Target, a lipocalin-like domain-containing protein: MKHLLALALAFLCNFAFAQTDTQLRYTSSSRQFFMWNEKTQSYELKDNEEEHSLIDIREQVNKNSGYAVICMTDDGKTRLFHGNITGYTKSENGESTWSLRSKILKSRIVLNVEKKTLTYSYEANDERYMKIFVFKLEFPE

Starting minibinder: NQEELSEEFEELIEIAVERLENPDLSPEEKVEVLNALFDMEIRGEREGVSPETIERIREVIESV

Folding the sequences together gives this model.
């Protein structure tokens, strides 16, 4: 076994680390993809896939800081979306919203536990409209 | 100190890059590496790791 791999695991586990955060992890086997339609002035369903996704939200210190990672299988390939948490709100109906930012994306996660959905909206710096994934979440019984 | 922490982070960055270059890395393992890089970025900024090292972390994150 390579010494570097063992060392990496030890460092990552130990150093993750002193400031233990809250980790929320969701899985999904079904997702829909929506894009804005200028003609109808509404979002149009573009894709409906039965493929696996992992959503990992890590809040550090409080809910307004940390990061999120979405990892999905898309036609046999892994697709990743990620960003730093820049804000958090919770609505009166119990929906949680995390605002996210990376160098290339502005994005948002909306969690609705009651509906068992997680909505991920994102847009690149030069785009006008967000693109939207809606994940149907799996919960342990 | 800050200089020692920056050097330690540079080693960890190299380990992360090597793992990400492995074509057999599972999706779950990629998420774990990405999480570690984010943790380093956040902690590094808080604790005064050099700006050059922080930018390297960001570059690796954006490459994933």
């Amino acid at each position: 076994m390579k010494h570097l791999l063992a060392l990496a695991l030890a460092f990552l586990c130990n150093f993750a680390f002193a400031q233990t955060d809250t980790q929320l992890r969701y899985t999904s086997s079904s997702r829909q993809f929506f894009m804005w339609n200028e003609k109808t002035q509404s979002y149009e369903l573009k894709d409906n896939e039965e493929e696996h996704s992992l959503i990992d939200i890590r809040e550090q210190v409080n809910k307004n800081s940390g990061y999120a990672v979405i990892c999905m299988t898309d036609d046999g390939k892994t697709r990743l979306f990620h960003g730093n948490i820049t804000g958090y709100t919770k609505s009166e109906n119990g929906e949680s919203t995390w605002s996210l930012r990376s160098k290339i994306l502005k994005s948002r996660i909306v969690l609705n536990v009651e509906k068992k959905t997680l909505t991920y909206s994102y847009e690149a710096n030069d785009e006008r409209y967000m693109k939207i994934f809606v994940f149907k979440l799996e919960f342990p019984e | 100190n800050q200089e020692e922490l920056s050097e330690e982070f540079e080693e960890l960055i190299e380990i992360a890059v090597e793992r990400l270059e492995n074509p057999d890395l599972s999706p779950e393992e990629k998420v774990e590496v990405l999480n570690a890089l984010f943790d380093m970025e956040i902690r590094g900024e808080r604790e005064g790791v050099s700006p050059e090292t922080i930018e390297r972390i960001r570059e690796v994150i954006e490459s994933v």

Every structure and outcome described here is a model's prediction, not an experimental result.

## Round 1

What do N1S, A36T and E41K do to the starting design? Binder E41 hydrogen-bonds to target N84, while N1 and A36 make no lasting contact.

Prediction: The variant is expected to be a far weaker binder, and it cannot be placed reliably on the target. Losing the N84 bond may contribute. The starting design remains the reference.

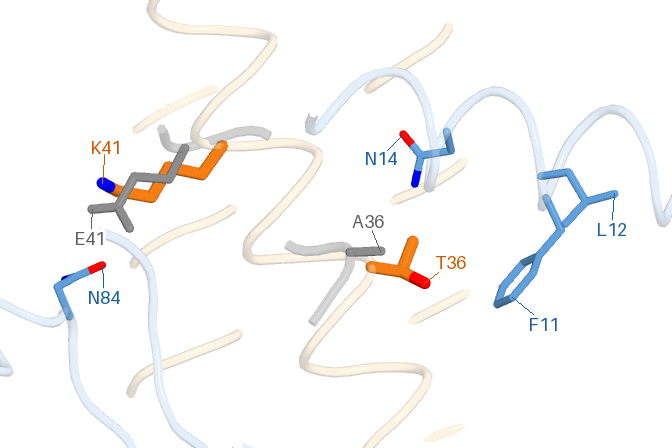
A36T and E41K near target N14 and N84, with old side chains gray, new ones orange and target residues blue. Throughout, dashed lines are the polar contacts of just the one model drawn; a bond that most other predictions lack is treated as absent in the text.

## Round 2

Binder N35 hydrogen-bonds to target D56 and Y67, D39 to target Q60 and Y67 while pairing with target R58, and E62 touches target K103. What follows from N35K, D39E and E62D?

Prediction: These changes are predicted to stabilize the complex and become the reference. K35 forms a salt bridge with target D56, despite the target's positive R25 nearby. E39 holds target R58 and Y67, D62 still touches K103, and binder E32 now pairs with R25. The added charge pairs probably help.

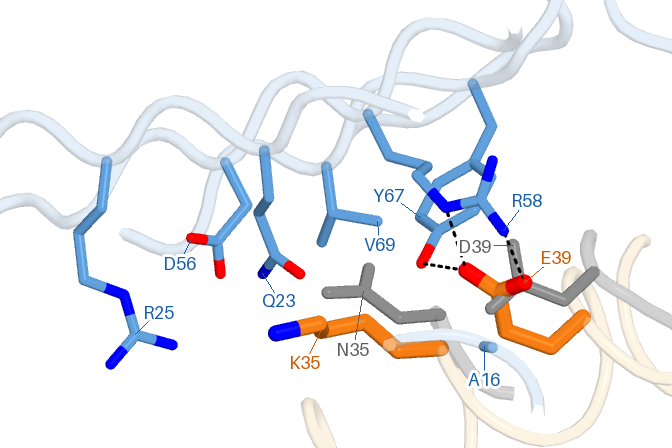
D39E and N35K with target R25, D56, R58 and Y67.

## Round 3

How do I15Y, R19M and R58H fare? Binder I15 and R58 only graze target L5 and N84, respectively, and R19 has no regular partner.

Prediction: Expected binding is about the same, so the reference stays. The binder shifts and M19 brushes target K2 and A6, apparently trading one marginal contact for another.

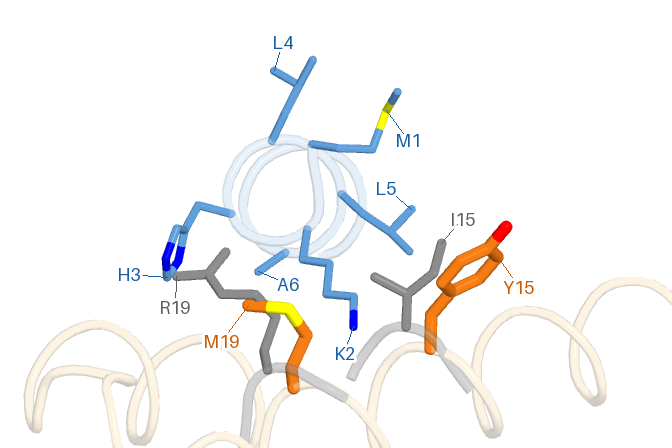
R19M and I15Y beside target K2, L5 and A6.

## Round 4

What about E18Y, R19P and I61L? Of these, only I61 engages the target in the reference, through a backbone hydrogen bond to H82.

Prediction: A weaker binder is expected. L61 keeps the bond, but the pose moves and binder L34 slides from target H82 to L80. Proline may distort the first helix.

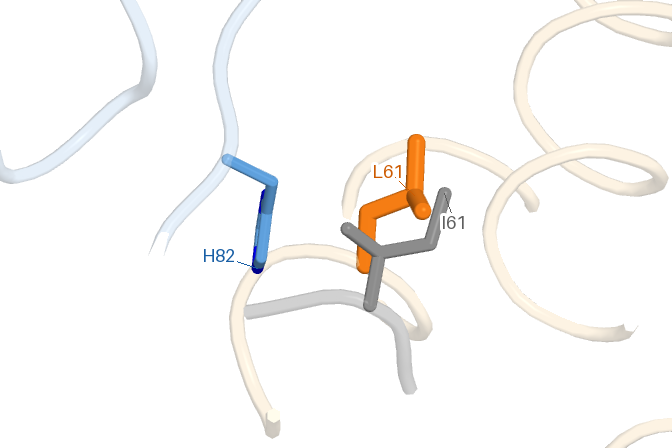
I61L next to target H82.

## Round 5

Binder L12 rests on target A8, E39 holds target R58 and Y67, and E41 skims target N84. What happens with L12P, E39L and E41F?

Prediction: The set is predicted to destabilize the complex. F41 lies against N84 and L39 against Y67, but the salt bridge to target R58 and the hydrogen bond to Y67 are gone. That loss and a proline within a helix are both plausible causes.

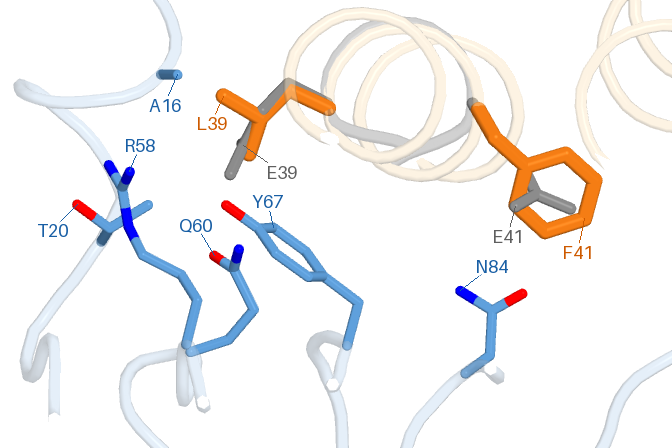
E39L and E41F with target R58, Y67 and N84.

## Round 6

What comes of Q2P, P27L and V33S, where only P27 touches the target, at T78?

Prediction: This design is expected to be a stronger binder and is the new reference. L27 spreads over target H52, S53, C71, M72 and T78, while binder E28 reaches target L54 and binder V64 reaches target H82. Leucine plausibly covers this patch better than proline, though its effect is not isolated.

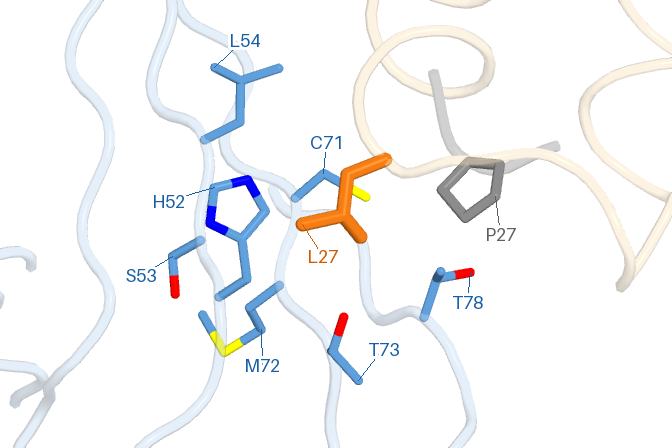
P27L among target H52, S53, C71, M72 and T78.

## Round 7

Binder L27 occupies that patch, K35 pairs with target D56, and E32 now lacks a steady partner. How do L27W, E32Q and K35R compare?

Prediction: They are predicted to destabilize the complex greatly. W27 gains target L54 but loses S53 and M72, and R35 lies against target F17 and Y67 without the D56 salt bridge. Tryptophan's bulk or the missing charge pair could be responsible.

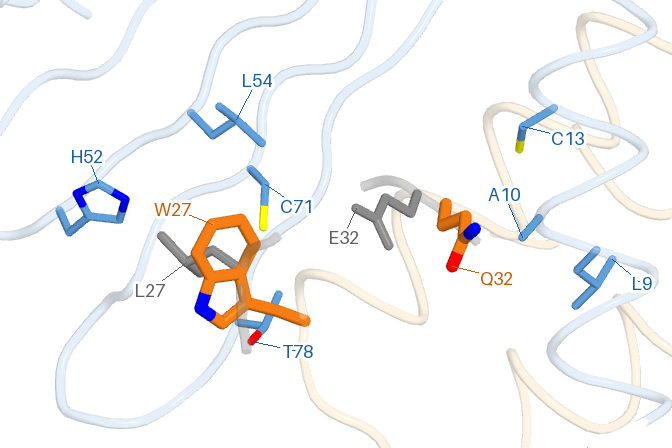
L27W and E32Q with target A10, H52, L54, C71 and T78.

## Round 8

What is the effect of I15K, L20F and E39A? Binder I15 has no lasting contact, L20 grazes target L80, and E39 bonds to target R58 and Y67.

Prediction: A much weaker binder is expected. A39 reaches neither partner, the pose shifts, and binder V64 leaves target H82. Removing the carboxylate is the likeliest cause.

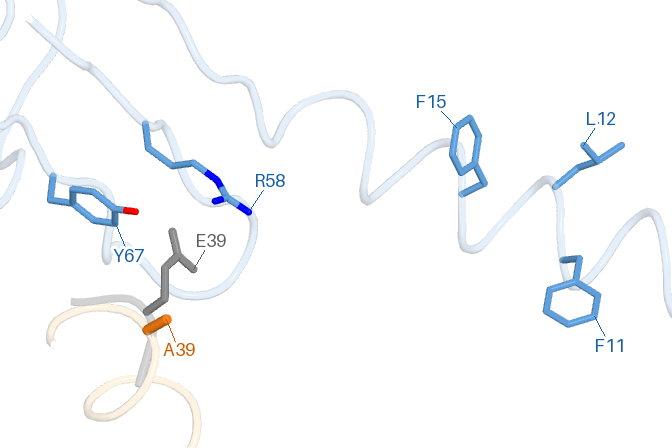
E39A facing target R58 and Y67.

## Round 9

Binder R19, E32 and E45 have no steady hold on the target. What do R19M, E32D and E45K bring?

Prediction: Together they are predicted to stabilize the complex, and all enter the reference. D32 forms a salt bridge with target R25, while M19 and K45 stay unengaged. Binder K30 also meets target C71, and K35 hydrogen-bonds to target Y67. The shorter acid may present its charge to R25 more steadily.

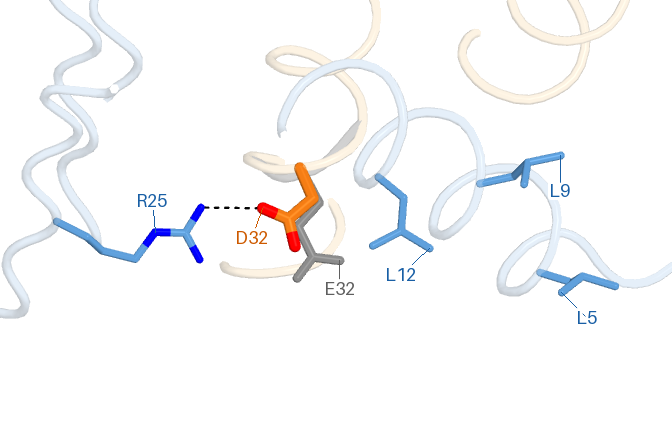
E32D near target R25.

## Round 10

Binder F38 sits on target Y67, V69 and H82, binder R58 now hydrogen-bonds to target N84, and A36 is free. What if they become F38W, R58L and A36K?

Prediction: The result is expected to be a far weaker binder, with no dependable placement. Tryptophan may crowd its site, or the N84 bond may be missed, but there are no contacts to tell.

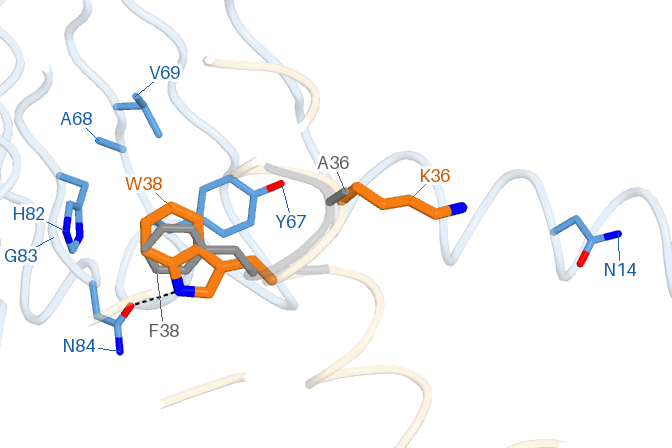
F38W and A36K with target Y67, V69, H82 and N84.

## Round 11

How does the design respond to V31L, I42A and D62M? V31 lies on target L54, V69 and C71, I42 on target Q60 and Y67, and D62 on target K103.

Prediction: The changes are predicted to destabilize the complex. L31 adds target D56 and M62 adds target S102, but A42 loses Y67 and hardly reaches Q60. Binder K35 also loses its hydrogen bond to Y67. A looser grip on this tyrosine may outweigh the gains.

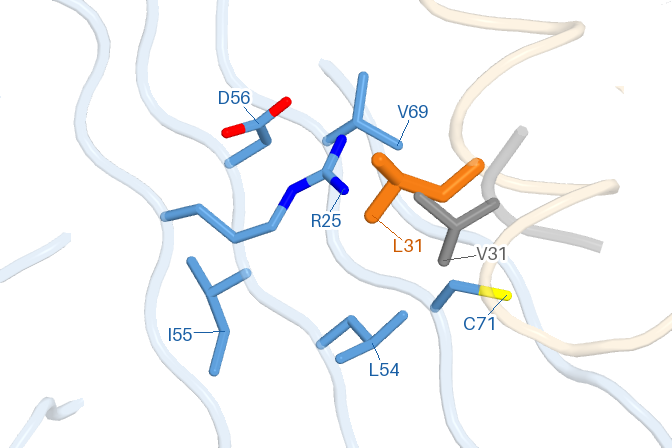
V31L against target L54, D56, V69 and C71.

## Round 12

Binder K30 touches target C71, E39 holds target R58 and Y67, and R43 leans on target F17. What do K30E, E39Y and R43K do?

Prediction: This variant is expected to be a much weaker binder. E30 keeps C71 and adds target T78, K43 loses contact, and Y39 turns to target A16 and F17. Its ring seems a poor substitute for the acid's polar bonds.

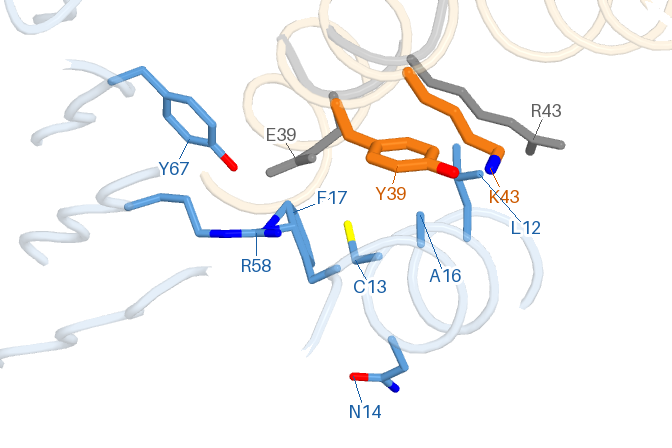
E39Y and R43K with target A16, F17, R58 and Y67.

## Round 13

What results from L27A, K35R and R46Q? L27 covers the patch around target C71, K35 bonds to target D56 and Y67, and R46 has no regular partner.

Prediction: Predicted stability is essentially unchanged, and the reference stands. A27 keeps only C71, but R35 retains the D56 salt bridge, unlike in round 7, and hydrogen-bonds to target Q23. Binder E28 also bonds to target H52. These gains may offset the lost packing.

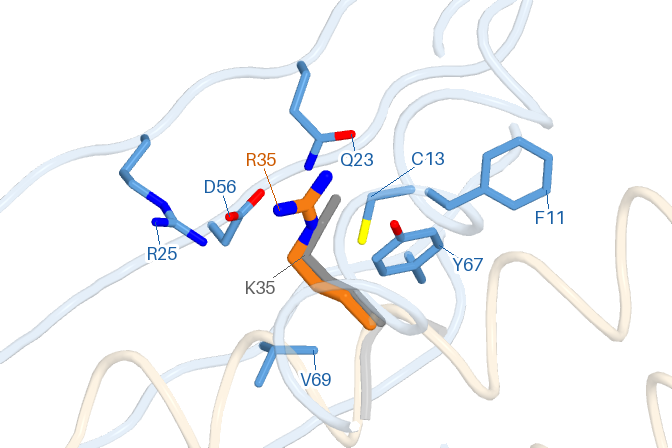
K35R among target Q23, R25, D56 and Y67.

## Round 14

Binder S33 is unengaged, E39 bonds to target R58 and Y67, and I61 has a backbone bond to target H82. How do S33I, E39T and I61F fare?

Prediction: They are predicted to destabilize the complex severely, leaving the binder's position uncertain. Threonine, short and neutral, probably cannot replace glutamate, though the other changes may contribute.

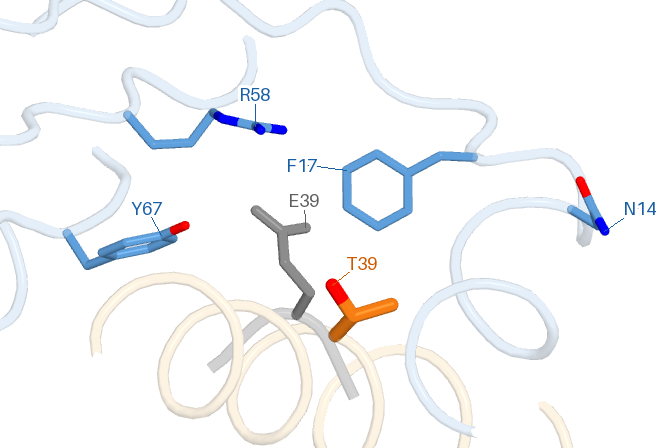
E39T near target R58 and Y67.

## Round 15

What if E39T comes with I15E and A36H? Only E39, on target R58 and Y67, starts with lasting contacts.

Prediction: Again a far weaker binder is expected. The pose moves, and T39 merely brushes Y67, with no salt bridge. The repeat points toward position 39 without isolating it.

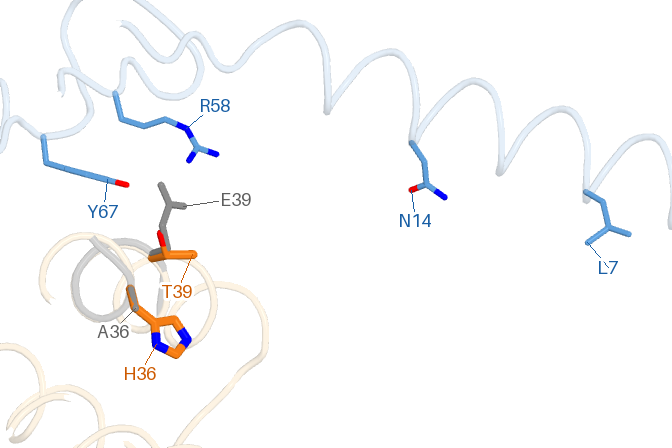
E39T and A36H with target N14, R58 and Y67.

## Round 16

What follows from L12F, F38Y and R43A? Binder L12 now has no steady contact, F38 rests on target Y67, V69 and H82, and R43 on target F17.

Prediction: The variant is expected to bind about as well and is not kept. Y38 preserves the ring's packing and hydrogen-bonds to target H82 and the G83 backbone. Binder F12 meets target A8, and A43 meets target F15. However, the pose shifts and binder I61 loses its bond to H82, perhaps cancelling the gains.

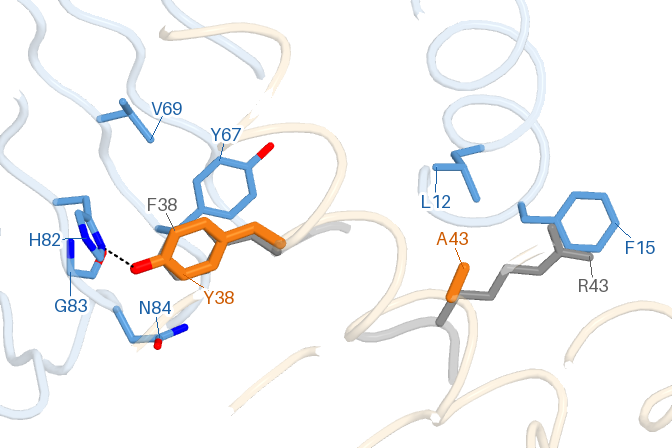
F38Y and R43A with target F15, Y67, H82 and G83.

## Round 17

And F38Y alongside S33A and V64A? F38 sits as before, S33 is free, and V64 touches target L80 and H82, with a backbone bond to the latter.

Prediction: No real change in stability is predicted, so the reference holds. Y38 makes the same new hydrogen bonds, A64 keeps only the backbone bond, and binder K35 loses its hydrogen bond to target Y67. Tyrosine appears tolerated, with no clear advantage.

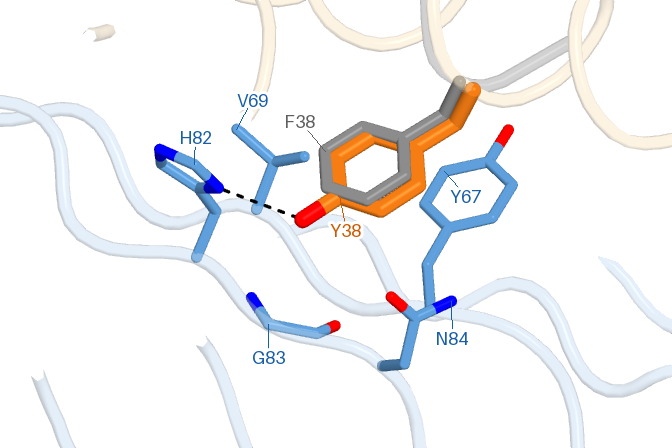
F38Y against target Y67, V69, H82 and G83.

## Round 18

Binder E39 pairs with target R58, R43 touches target F17, and V64 lies on target L80 and H82. What happens with E39K, R43G and V64M?

Prediction: The combination is predicted to destabilize the complex greatly, and no reliable pose emerges. Lysine likely repels target R58, and glycine may loosen the helix.

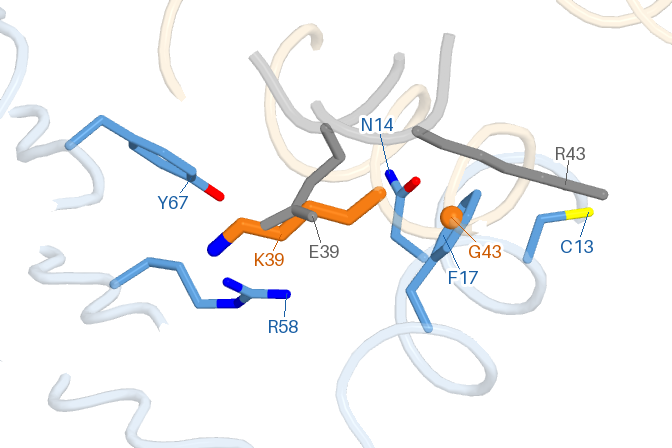
E39K and R43G overlaid on the reference pose, near target F17, R58 and Y67.

## Round 19

What do E18Y, E47G and R58M do? Among these, only binder R58 holds the target, by a hydrogen bond to N84.

Prediction: A far weaker binder is expected, and its placement is unresolved. The lost bond or a helical glycine could explain it. R58H was tolerated in round 3, but the arginine then only grazed N84.

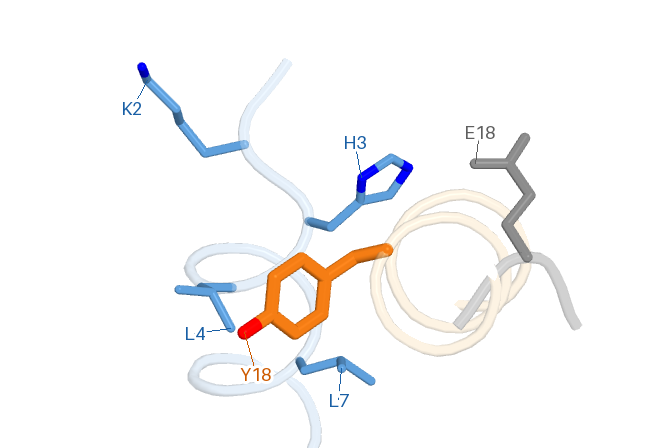
E18Y overlaid on the reference pose, near target K2, H3, L4 and L7.

## Which design comes out best?

The round 9 design is expected to be a far stronger binder than the start. It carries Q2P, R19M, P27L, E32D, V33S, N35K, D39E, E45K and E62D.

Final sequence: NPEELSEEFEELIEIAVEMLENPDLSLEEKVDSLKALFEMEIRGKREGVSPETIERIREVIDSV

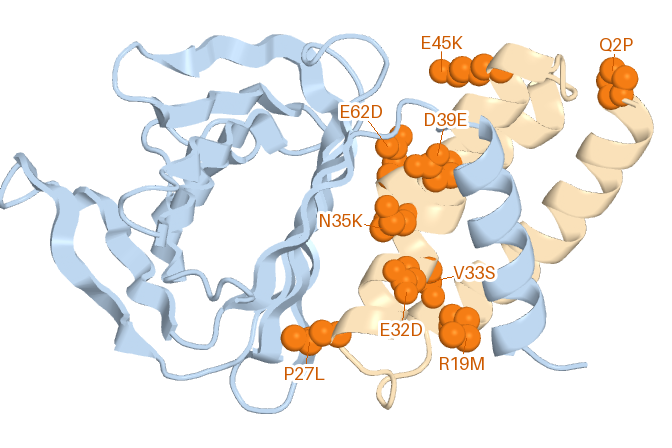
The final complex, with the target pale blue, the binder pale orange and side chains that differ from the start as orange spheres.

## What does this target want from a binder?

Because changes came in groups, each preference is an inference. The predictions favor a second helix that lays nonpolar side chains across the target's strands: leucine at 27 near target C71 and T78, valine at 31 on L54 and V69, leucine at 34 and phenylalanine or tyrosine at 38 on V69 and H82, and isoleucine at 42 on Y67.

They also favor matching charges alongside: aspartate at 32 for target R25, lysine or possibly arginine at 35 for target D56, and above all glutamate at 39 for target R58 and Y67. Binder R58, I61 and V64 add hydrogen bonds to target N84 and H82.

Every variant without an acid at 39 is predicted to bind more weakly. The predictions also argue, less firmly, against tryptophan at 27 or 38, alanine at 42, and proline or glycine well inside a helix.